# Substitutions in a nanobody modelled against VapC

The target was the tRNA(fMet)-specific endonuclease VapC.

Target sequence: MYLVDTNVWLELLLLQERATEVRRFLQSVDADQLTMTEFALNSIGLITSKLRKEEVFEAFISDILEDSAVRRICLSAFDHAYQYVAAERNGLVLVSFDADFDKTDMKRKTPADLLESGFL

Starting nanobody, numbered sequentially rather than by an antibody scheme: QVQLVESGGGLVQPGGSLRLSCAASGIKILFQDVGWYRQAPGKQRELVARSTFGRKIDYADSVKGRFTISRDNDKSTVYLQMNSLKPEDTAVYYCNIESYSPSSGYTTTSWGQGTQVTVSS

Structure prediction before any mutation:
């Protein structure tokens, strides 16, 4: 079970440099092993709207939320504490590109880490 | 084990419409690369439409505006709506799923057995 952070989703949705890495990770796990917070969902919506890429968000919603496989967690908190608490309370592996988690006892993984480790 | 079963093919007059379905079992298709290909007798298999999570849908130039790929992720089913059919659309239509396999380090491809579409005057 994995908690996928906002920046991992956006890397793929906005076709950034690591989009292939993210796609391979998502293809390597069953969708019902994936979790996201409602905060991340809201953040994706706001960012795609500011970038005038509403059709990207509409496609994302159609693919993810109309299919109930990807689980959503509702918590209120600041960004890093929110993701940390969600992962800890639910026994999830945090998947994030945000190295600031490395300053804590959180053992985040990147998609590349998981693809290389053979755990998938 | 991944299995793909196409249906919805048949005989249709020029200008007609057909809707193909591809039911996938043994795999959830949400993040997979799904597509429709076709092969006419004596020709190589060619891409018709491809849907990739997070990317724009890709259509062969010969079908743009006439064919629409879609999916129902809950039912693990891929569709191809074919409108304004022409005799040159006559072929066996195959669905496929391509997925990255971390254990092999390769993208794997699964194909269905195909469904015949015949457009005749």
């Amino acid at each position: 079970m994995y908690l996928v952070d906002t920046n991992v989703w956006l890397e793929l949705l906005l076709l950034q440099e690591r989009a292939t890495e993210v796609r391979r990770f998502l293809q390597s796990v069953d969708a019902d092993q994936l979790t996201m917070t409602e905060f991340a969902l809201n953040s994706i919506g706001l960012i795609t709207s500011k970038l005038r890429k509403e059709e990207v968000f509409e496609a994302f919603i159609s693919d993810i939320l109309e299919d109930s496989a990807v689980r959503r967690i509702c918590l209120s908190a600041f960004d890093h504490a929110y993701q940390y608490v969600a992962a800890e309370r639910n026994g999830l592996v945090l998947v994030s590109f945000d190295a600031d988690f490395d300053k804590t006892d959180m053992k985040r993984k990147t998609p590349a880490d998981l693809l290389e480790s053979g755990f998938l | 084990q991944v299995q793909l079963v196409e249906s919805g093919g048949g005989l249709v007059q020029p200008g007609g419409s057909l809707r193909l379905s591809c039911a996938a079992s043994g795999i959830k298709i949400l993040f997979q690369d799904v597509g429709w290909y076709r092969q006419a007798p004596g020709k190589q298999r060619e891409l018709v439409a491809r849907s990739t999570f997070g990317r724009k849908i890709d259509y062969a130039d010969s079908v743009k505006g006439r064919f629409t790929i879609s999916r129902d992720n809950d039912k693990s089913t891929v569709y191809l709506q074919m409108n304004s059919l022409k005799p040159e659309d006559t072929a066996v239509y195959y669905c496929n799923i391509e997925s990255y396999s971390p254990s092999s380090g390769y993208t794997t491809t699964s194909w269905g057995q195909g469904t015949q579409v015949t457009v005749s005057s």

All structures and outcomes here were computed, not measured, and real binding may differ.

## 1. T52V+K56P+S101D

The model output for T52V+K56P+S101D was improved binding to the target. In the binder's CDR2, Pro56 rested against target Glu55, whereas lysine had found no steady partner. Val52, like threonine, only grazed target Arg23, and Asp101 in CDR3 made no lasting contact, as with serine. Binder Arg55 left the like-charged target Arg23 and hydrogen-bonded to the backbone of target Leu13. Proline may have stiffened the loop helpfully, but no substitution was tested alone. This variant became the parent sequence.

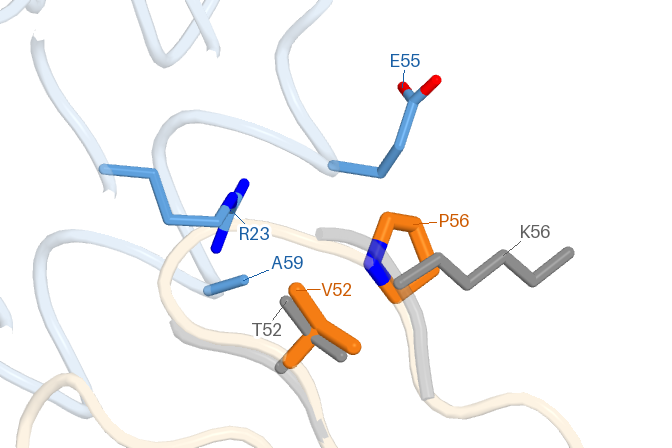
K56P and T52V near target Arg23, Glu55 and Ala59, with the old binder laid onto the new pose, old side chains gray, new ones orange and target residues blue. The close-ups each come from a single predicted structure, whose polar contacts are dashed; the description keeps to bonds found in a majority of the models.

## 2. F31S+F53E+P102I

There was reason to expect that F31S+F53E+P102I made binding much weaker. No reliable pose emerged. In the parent, binder Phe31 (CDR1) and Phe53 (CDR2) covered a largely hydrophobic patch including target Trp9, Leu12, Leu26, Leu34 and Phe60, while Pro102 (CDR3) lay against target Ser28. Small or charged replacements for the rings would plausibly suit that patch poorly.

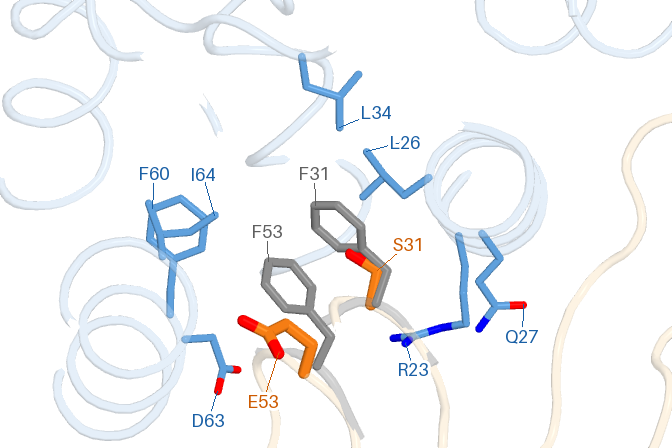
F31S and F53E, laid onto the earlier design's pose, near target Leu26, Leu34 and Phe60.

## 3. F53V+S99Q+Y100D

Per the model, F53V+S99Q+Y100D probably impaired recognition severely. The binder could not be placed with confidence. Besides shrinking Phe53, the variant removed the CDR3 ring of Tyr100, which had lain against target Arg24 and Leu115. Binder Ser99 had only brushed target Gln27, so the lost rings seemed the likelier cause.

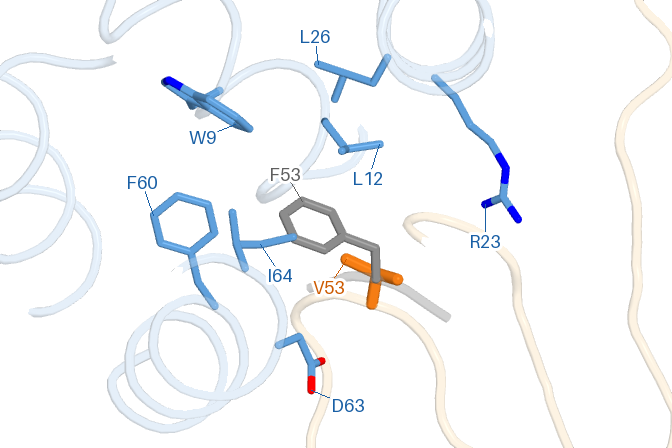
F53V near target Trp9, Leu12 and Phe60.

## 4. Q32Y+F53R+R55L

With Q32Y+F53R+R55L, predicted binding dropped sharply. The pose was again uncertain. Binder Gln32 had contacted target Gln27, Phe53 the hydrophobic patch, and Arg55 target Leu13 and Leu15. Arginine at 53 would bring charge into greasy surroundings, while leucine at 55 has no side-chain hydrogen-bond donor. Either could have contributed.

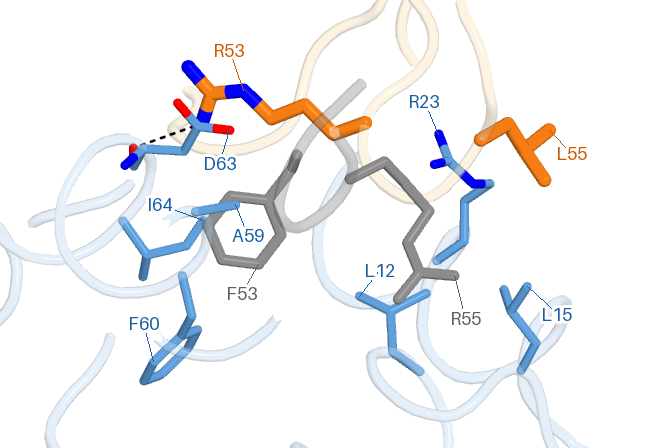
F53R and R55L near target Leu12, Leu15 and Phe60.

## 5. F53L

Predicted affinity for F53L declined from that of the parent sequence. Binder Phe53 had touched target Trp9, Leu12, Phe60, Asp63 and Ile64, but leucine kept only Leu12. Neighbouring binder residues Gly54 and Arg55 lost their hydrogen bonds, and Pro56 left target Glu55. Hydrophobicity alone was evidently insufficient: the broad ring seemed to fill the site and position the loop.

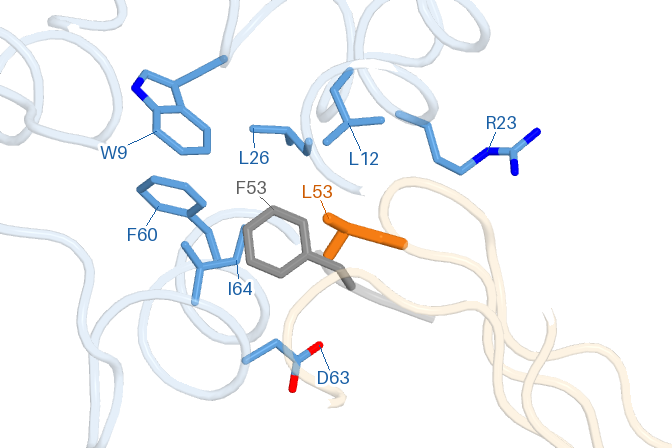
F53L near target Trp9, Leu12, Phe60 and Ile64.

## 6. Q32V+G54A

As for Q32V+G54A, the binder ended up binding better in the model. Ala54 in CDR2 kept glycine's backbone hydrogen bond to target Asp63 and added contact with target Phe60, suggesting that its methyl group filled a small gap. Val32 in CDR1 touched target Gln27 more lightly than glutamine had, while binder Tyr100 settled against that residue. Both substitutions entered the parent sequence, their separate contributions unknown.

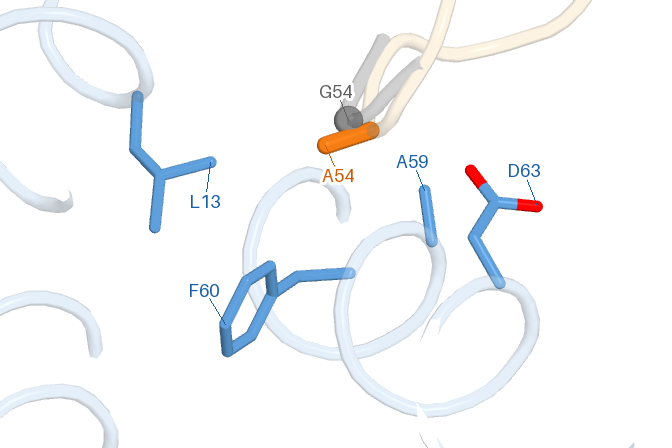
G54A near target Phe60 and Asp63.

## 7. L30Y+R55Y

The model output for L30Y+R55Y was greatly impaired binding. In CDR1, Tyr30 traded leucine's contact with target Asp63 for target Ala31 and Ala69, and binder Phe31 lost target Trp9. Binder Tyr55 still met target Leu15, but lacked arginine's contact with Val56 and its hydrogen bond to the Leu13 backbone. Bulky rings may have disturbed both loops.

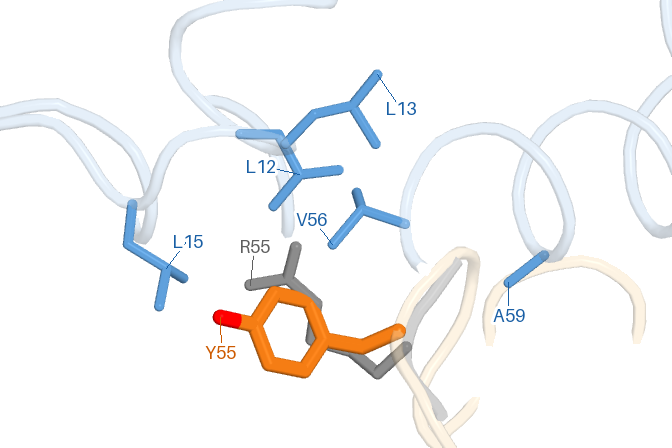
R55Y near target Leu13, Leu15 and Val56.

## 8. V32Q+D101S+T107A

There was reason to expect that V32Q+D101S+T107A made binding weaker. Restored binder Gln32 pressed more closely on target Gln27, while binder Tyr100 lost its packing there, hinting at competition. CDR3 positions 101 and 107 had no steady target partner before or after, so the contacts did not clearly explain the decline.

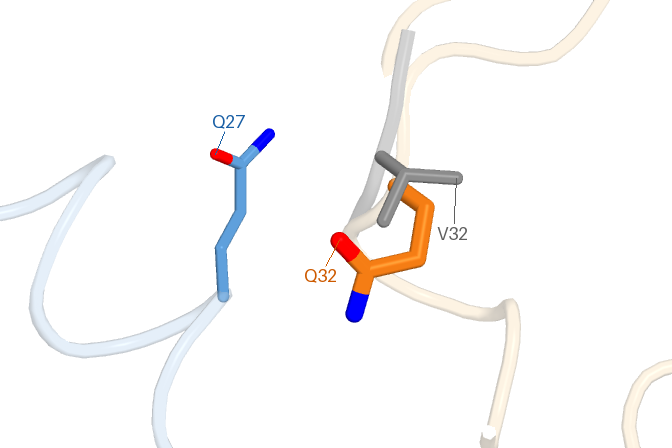
V32Q beside target Gln27.

## 9. T107E

Per the model, T107E probably enhanced recognition of the target. Threonine at this CDR3 position had made no stable contact, whereas glutamate formed salt bridges with target Arg23 and Arg24. Its length and negative charge apparently suited these adjacent helical arginines. Binder Val32 also closed onto target Gln27, although Phe31 lost target Ala31. Glu107 joined the parent sequence.

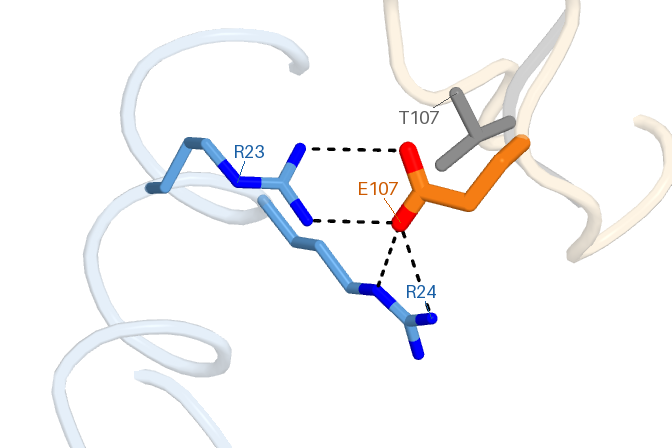
T107E beside target Arg23 and Arg24.

## 10. V32Q+A54L

With V32Q+A54L, modelled binding fell steeply. Binder Leu54 reached beyond alanine's partners to target Leu12, Leu13 and Ile64, while Gln32 only skimmed target Gln27. However, binder Phe31 and Phe53 both lost target Trp9, and Leu30 lost target Asp63. Leucine may have crowded out the rings, gaining local contacts at the expense of more valuable ones.

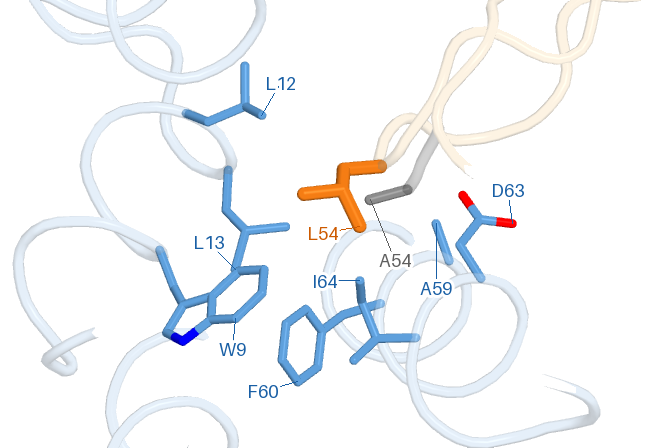
A54L near target Trp9, Leu12, Leu13 and Phe60.

## 11. R55I+P102T

Predicted affinity for R55I+P102T fell far below that of the parent sequence. Binder Arg55 had been hydrogen-bonding to the backbones of target Leu12 and Leu13 while lying along Leu15 and Val56. Isoleucine merely grazed target Arg23 and Ala59. Binder Thr102 replaced proline's packing on target Ser28 with a hydrogen bond, which evidently did not compensate.

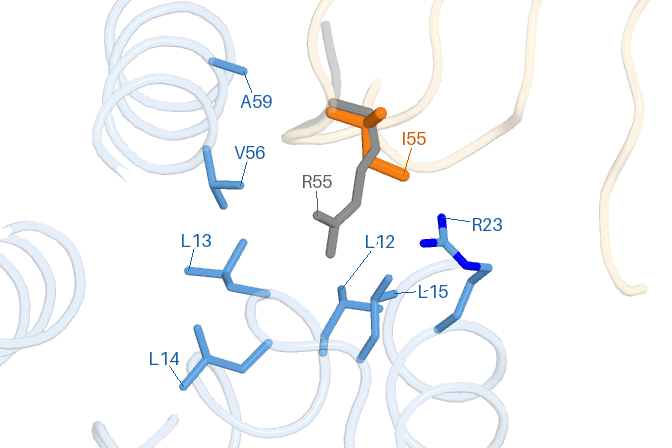
R55I near target Leu12, Leu13, Leu15 and Val56.

## 12. R55L

As for R55L alone, the binder was predicted to bind far worse. Like isoleucine, leucine hardly reached target Arg23 and Ala59 and lost arginine's contacts. Binder Glu107 also lost its bridge to Arg23. Although target leucines surround this site, it apparently needed a long side chain able to donate hydrogen bonds to exposed backbone carbonyls.

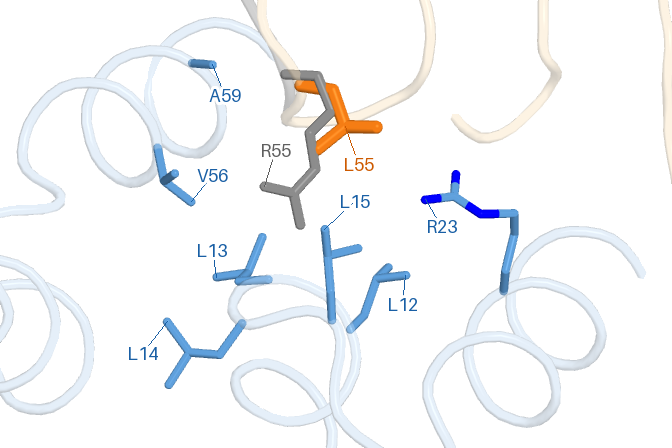
R55L near target Leu12, Leu13, Arg23 and Ala59.

## 13. F53I+A54G+E98Y

The model output for F53I+A54G+E98Y was much poorer binding. Binder Ile53 retained target Asp63 and Ile64 but lost Trp9, Leu12 and Phe60. Binder Gly54 kept its backbone hydrogen bond but also gave up Phe60. In CDR3, Tyr98 lost glutamate's faint touch on target Gln27. The thinner coverage of the hydrophobic patch was the likeliest explanation.

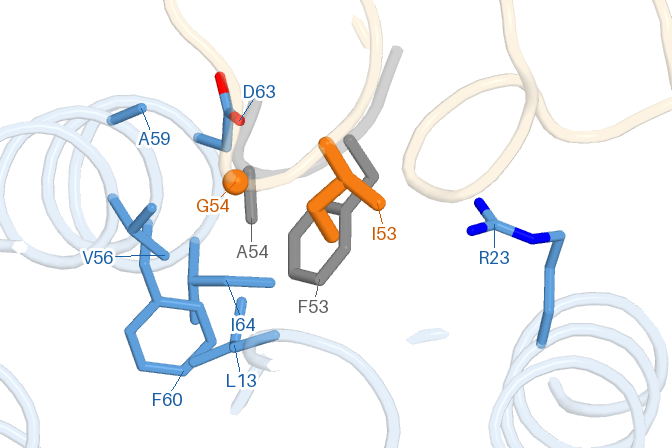
F53I and A54G near target Phe60, Asp63 and Ile64.

## 14. Y100D+P102Q

There was reason to expect that Y100D+P102Q weakened binding greatly. Binder Asp100 kept the backbone hydrogen bond to target Gln27 but lost tyrosine's packing on Arg24, and binder Gln102 moved from proline's partner, target Ser28, to Leu115. Binder Asp100 and Asp33 both paired with target Arg23, while Glu107 lost its salt bridges. The added acid seemed to displace existing pairings rather than supplement them.

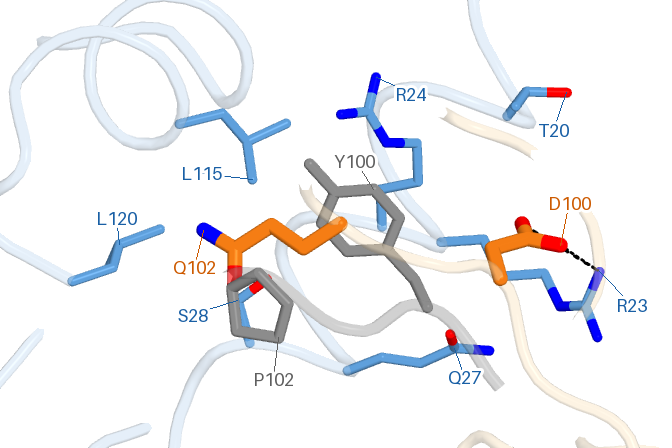
Y100D and P102Q near target Arg23, Arg24, Ser28 and Leu115.

## 15. V32T+A54G+P56A

Per the model, V32T+A54G+P56A probably impaired recognition substantially. Binder Thr32 loosened from target Gln27, and Gly54 lost both the packing on target Phe60 and the hydrogen bond to Asp63. Binder Ala56, like proline in the parent, only brushed target Glu55. Removing proline and introducing glycine may have left CDR2 too flexible.

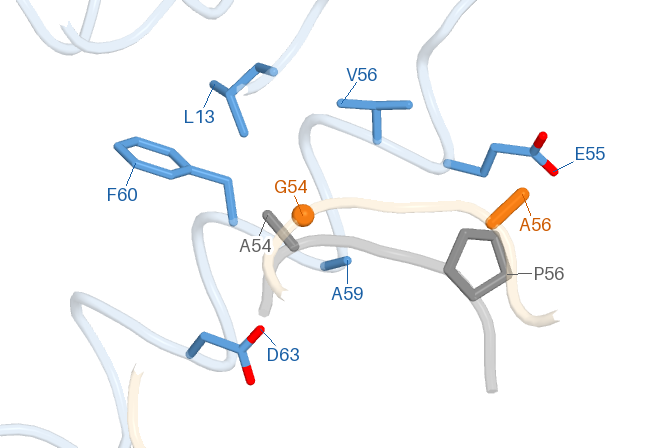
A54G and P56A near target Glu55, Phe60 and Asp63.

## 16. F53V+P56Q

With F53V+P56Q, computed binding dropped heavily. Binder Val53 scarcely reached target Leu12 and Asp63, leaving the ring's other partners behind. Binder Gln56 stayed peripheral near target Glu55, and Arg55 lost its hydrogen bond to target Leu13. As with F53L, a smaller side chain at 53 seemed to unsettle its neighbours.

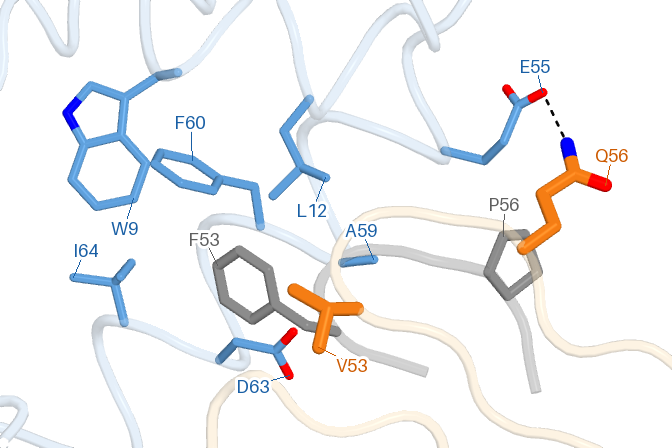
F53V and P56Q near target Leu12, Glu55 and Asp63.

## 17. V32A+A54V+E107G

Predicted affinity for V32A+A54V+E107G declined markedly from that of the parent sequence. Binder Gly107 could not bridge to target Arg23 and Arg24, and Ala32 made only glancing contact with target Gln27. Binder Val54 added target Leu13, but Phe53 lost target Trp9, echoing the apparent crowding with Leu54. Binder Arg55 and Tyr100 also lost hydrogen bonds, so the blame could not be divided.

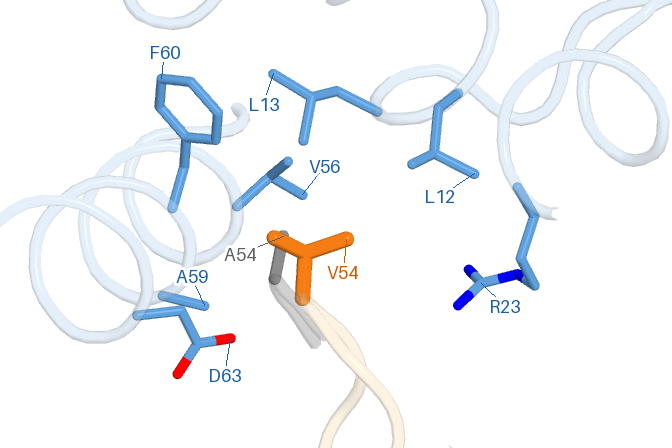
A54V near target Leu13, Phe60 and Asp63.

## What the predictions favor

The best design was variant 9, carrying Q32V+T52V+G54A+K56P+S101D+T107E. It had a confidently modelled interface and was predicted to bind far better than the starting nanobody.

Final sequence: QVQLVESGGGLVQPGGSLRLSCAASGIKILFVDVGWYRQAPGKQRELVARSVFARPIDYADSVKGRFTISRDNDKSTVYLQMNSLKPEDTAVYYCNIESYDPSSGYETTSWGQGTQVTVSS

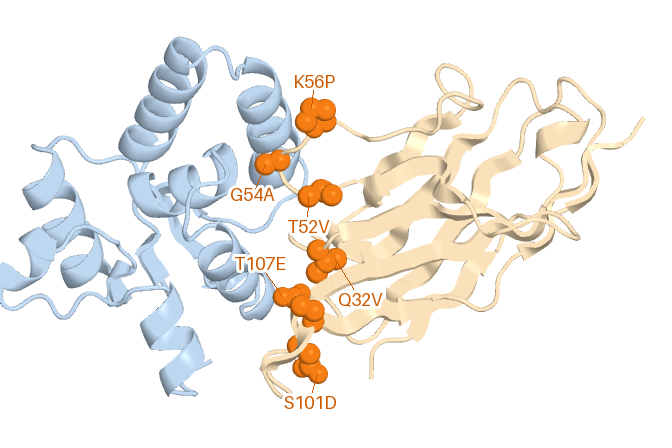
The final complex, with the target pale blue, the binder pale orange and side chains that differ from the start as orange spheres.

The predictions favor aromatic coverage of the target's hydrophobic patch around Trp9, supplied by binder Phe53 and, with less direct evidence, Phe31. Beside them, they favor a small alanine at 54 against target Phe60, arginine at 55 to reach the backbone of target Leu12 and Leu13, and glutamate at 107 opposite target Arg23 and Arg24. Binder Leu30, Val32, Pro56, Tyr100 and Pro102 appear worth keeping, although they were only changed in combinations.

The predictions argue against smaller or charged residues at binder position 53 and against hydrophobic replacements for Arg55. More tentatively, they disfavor either glycine or extra bulk at 54, and a competing acid at 100.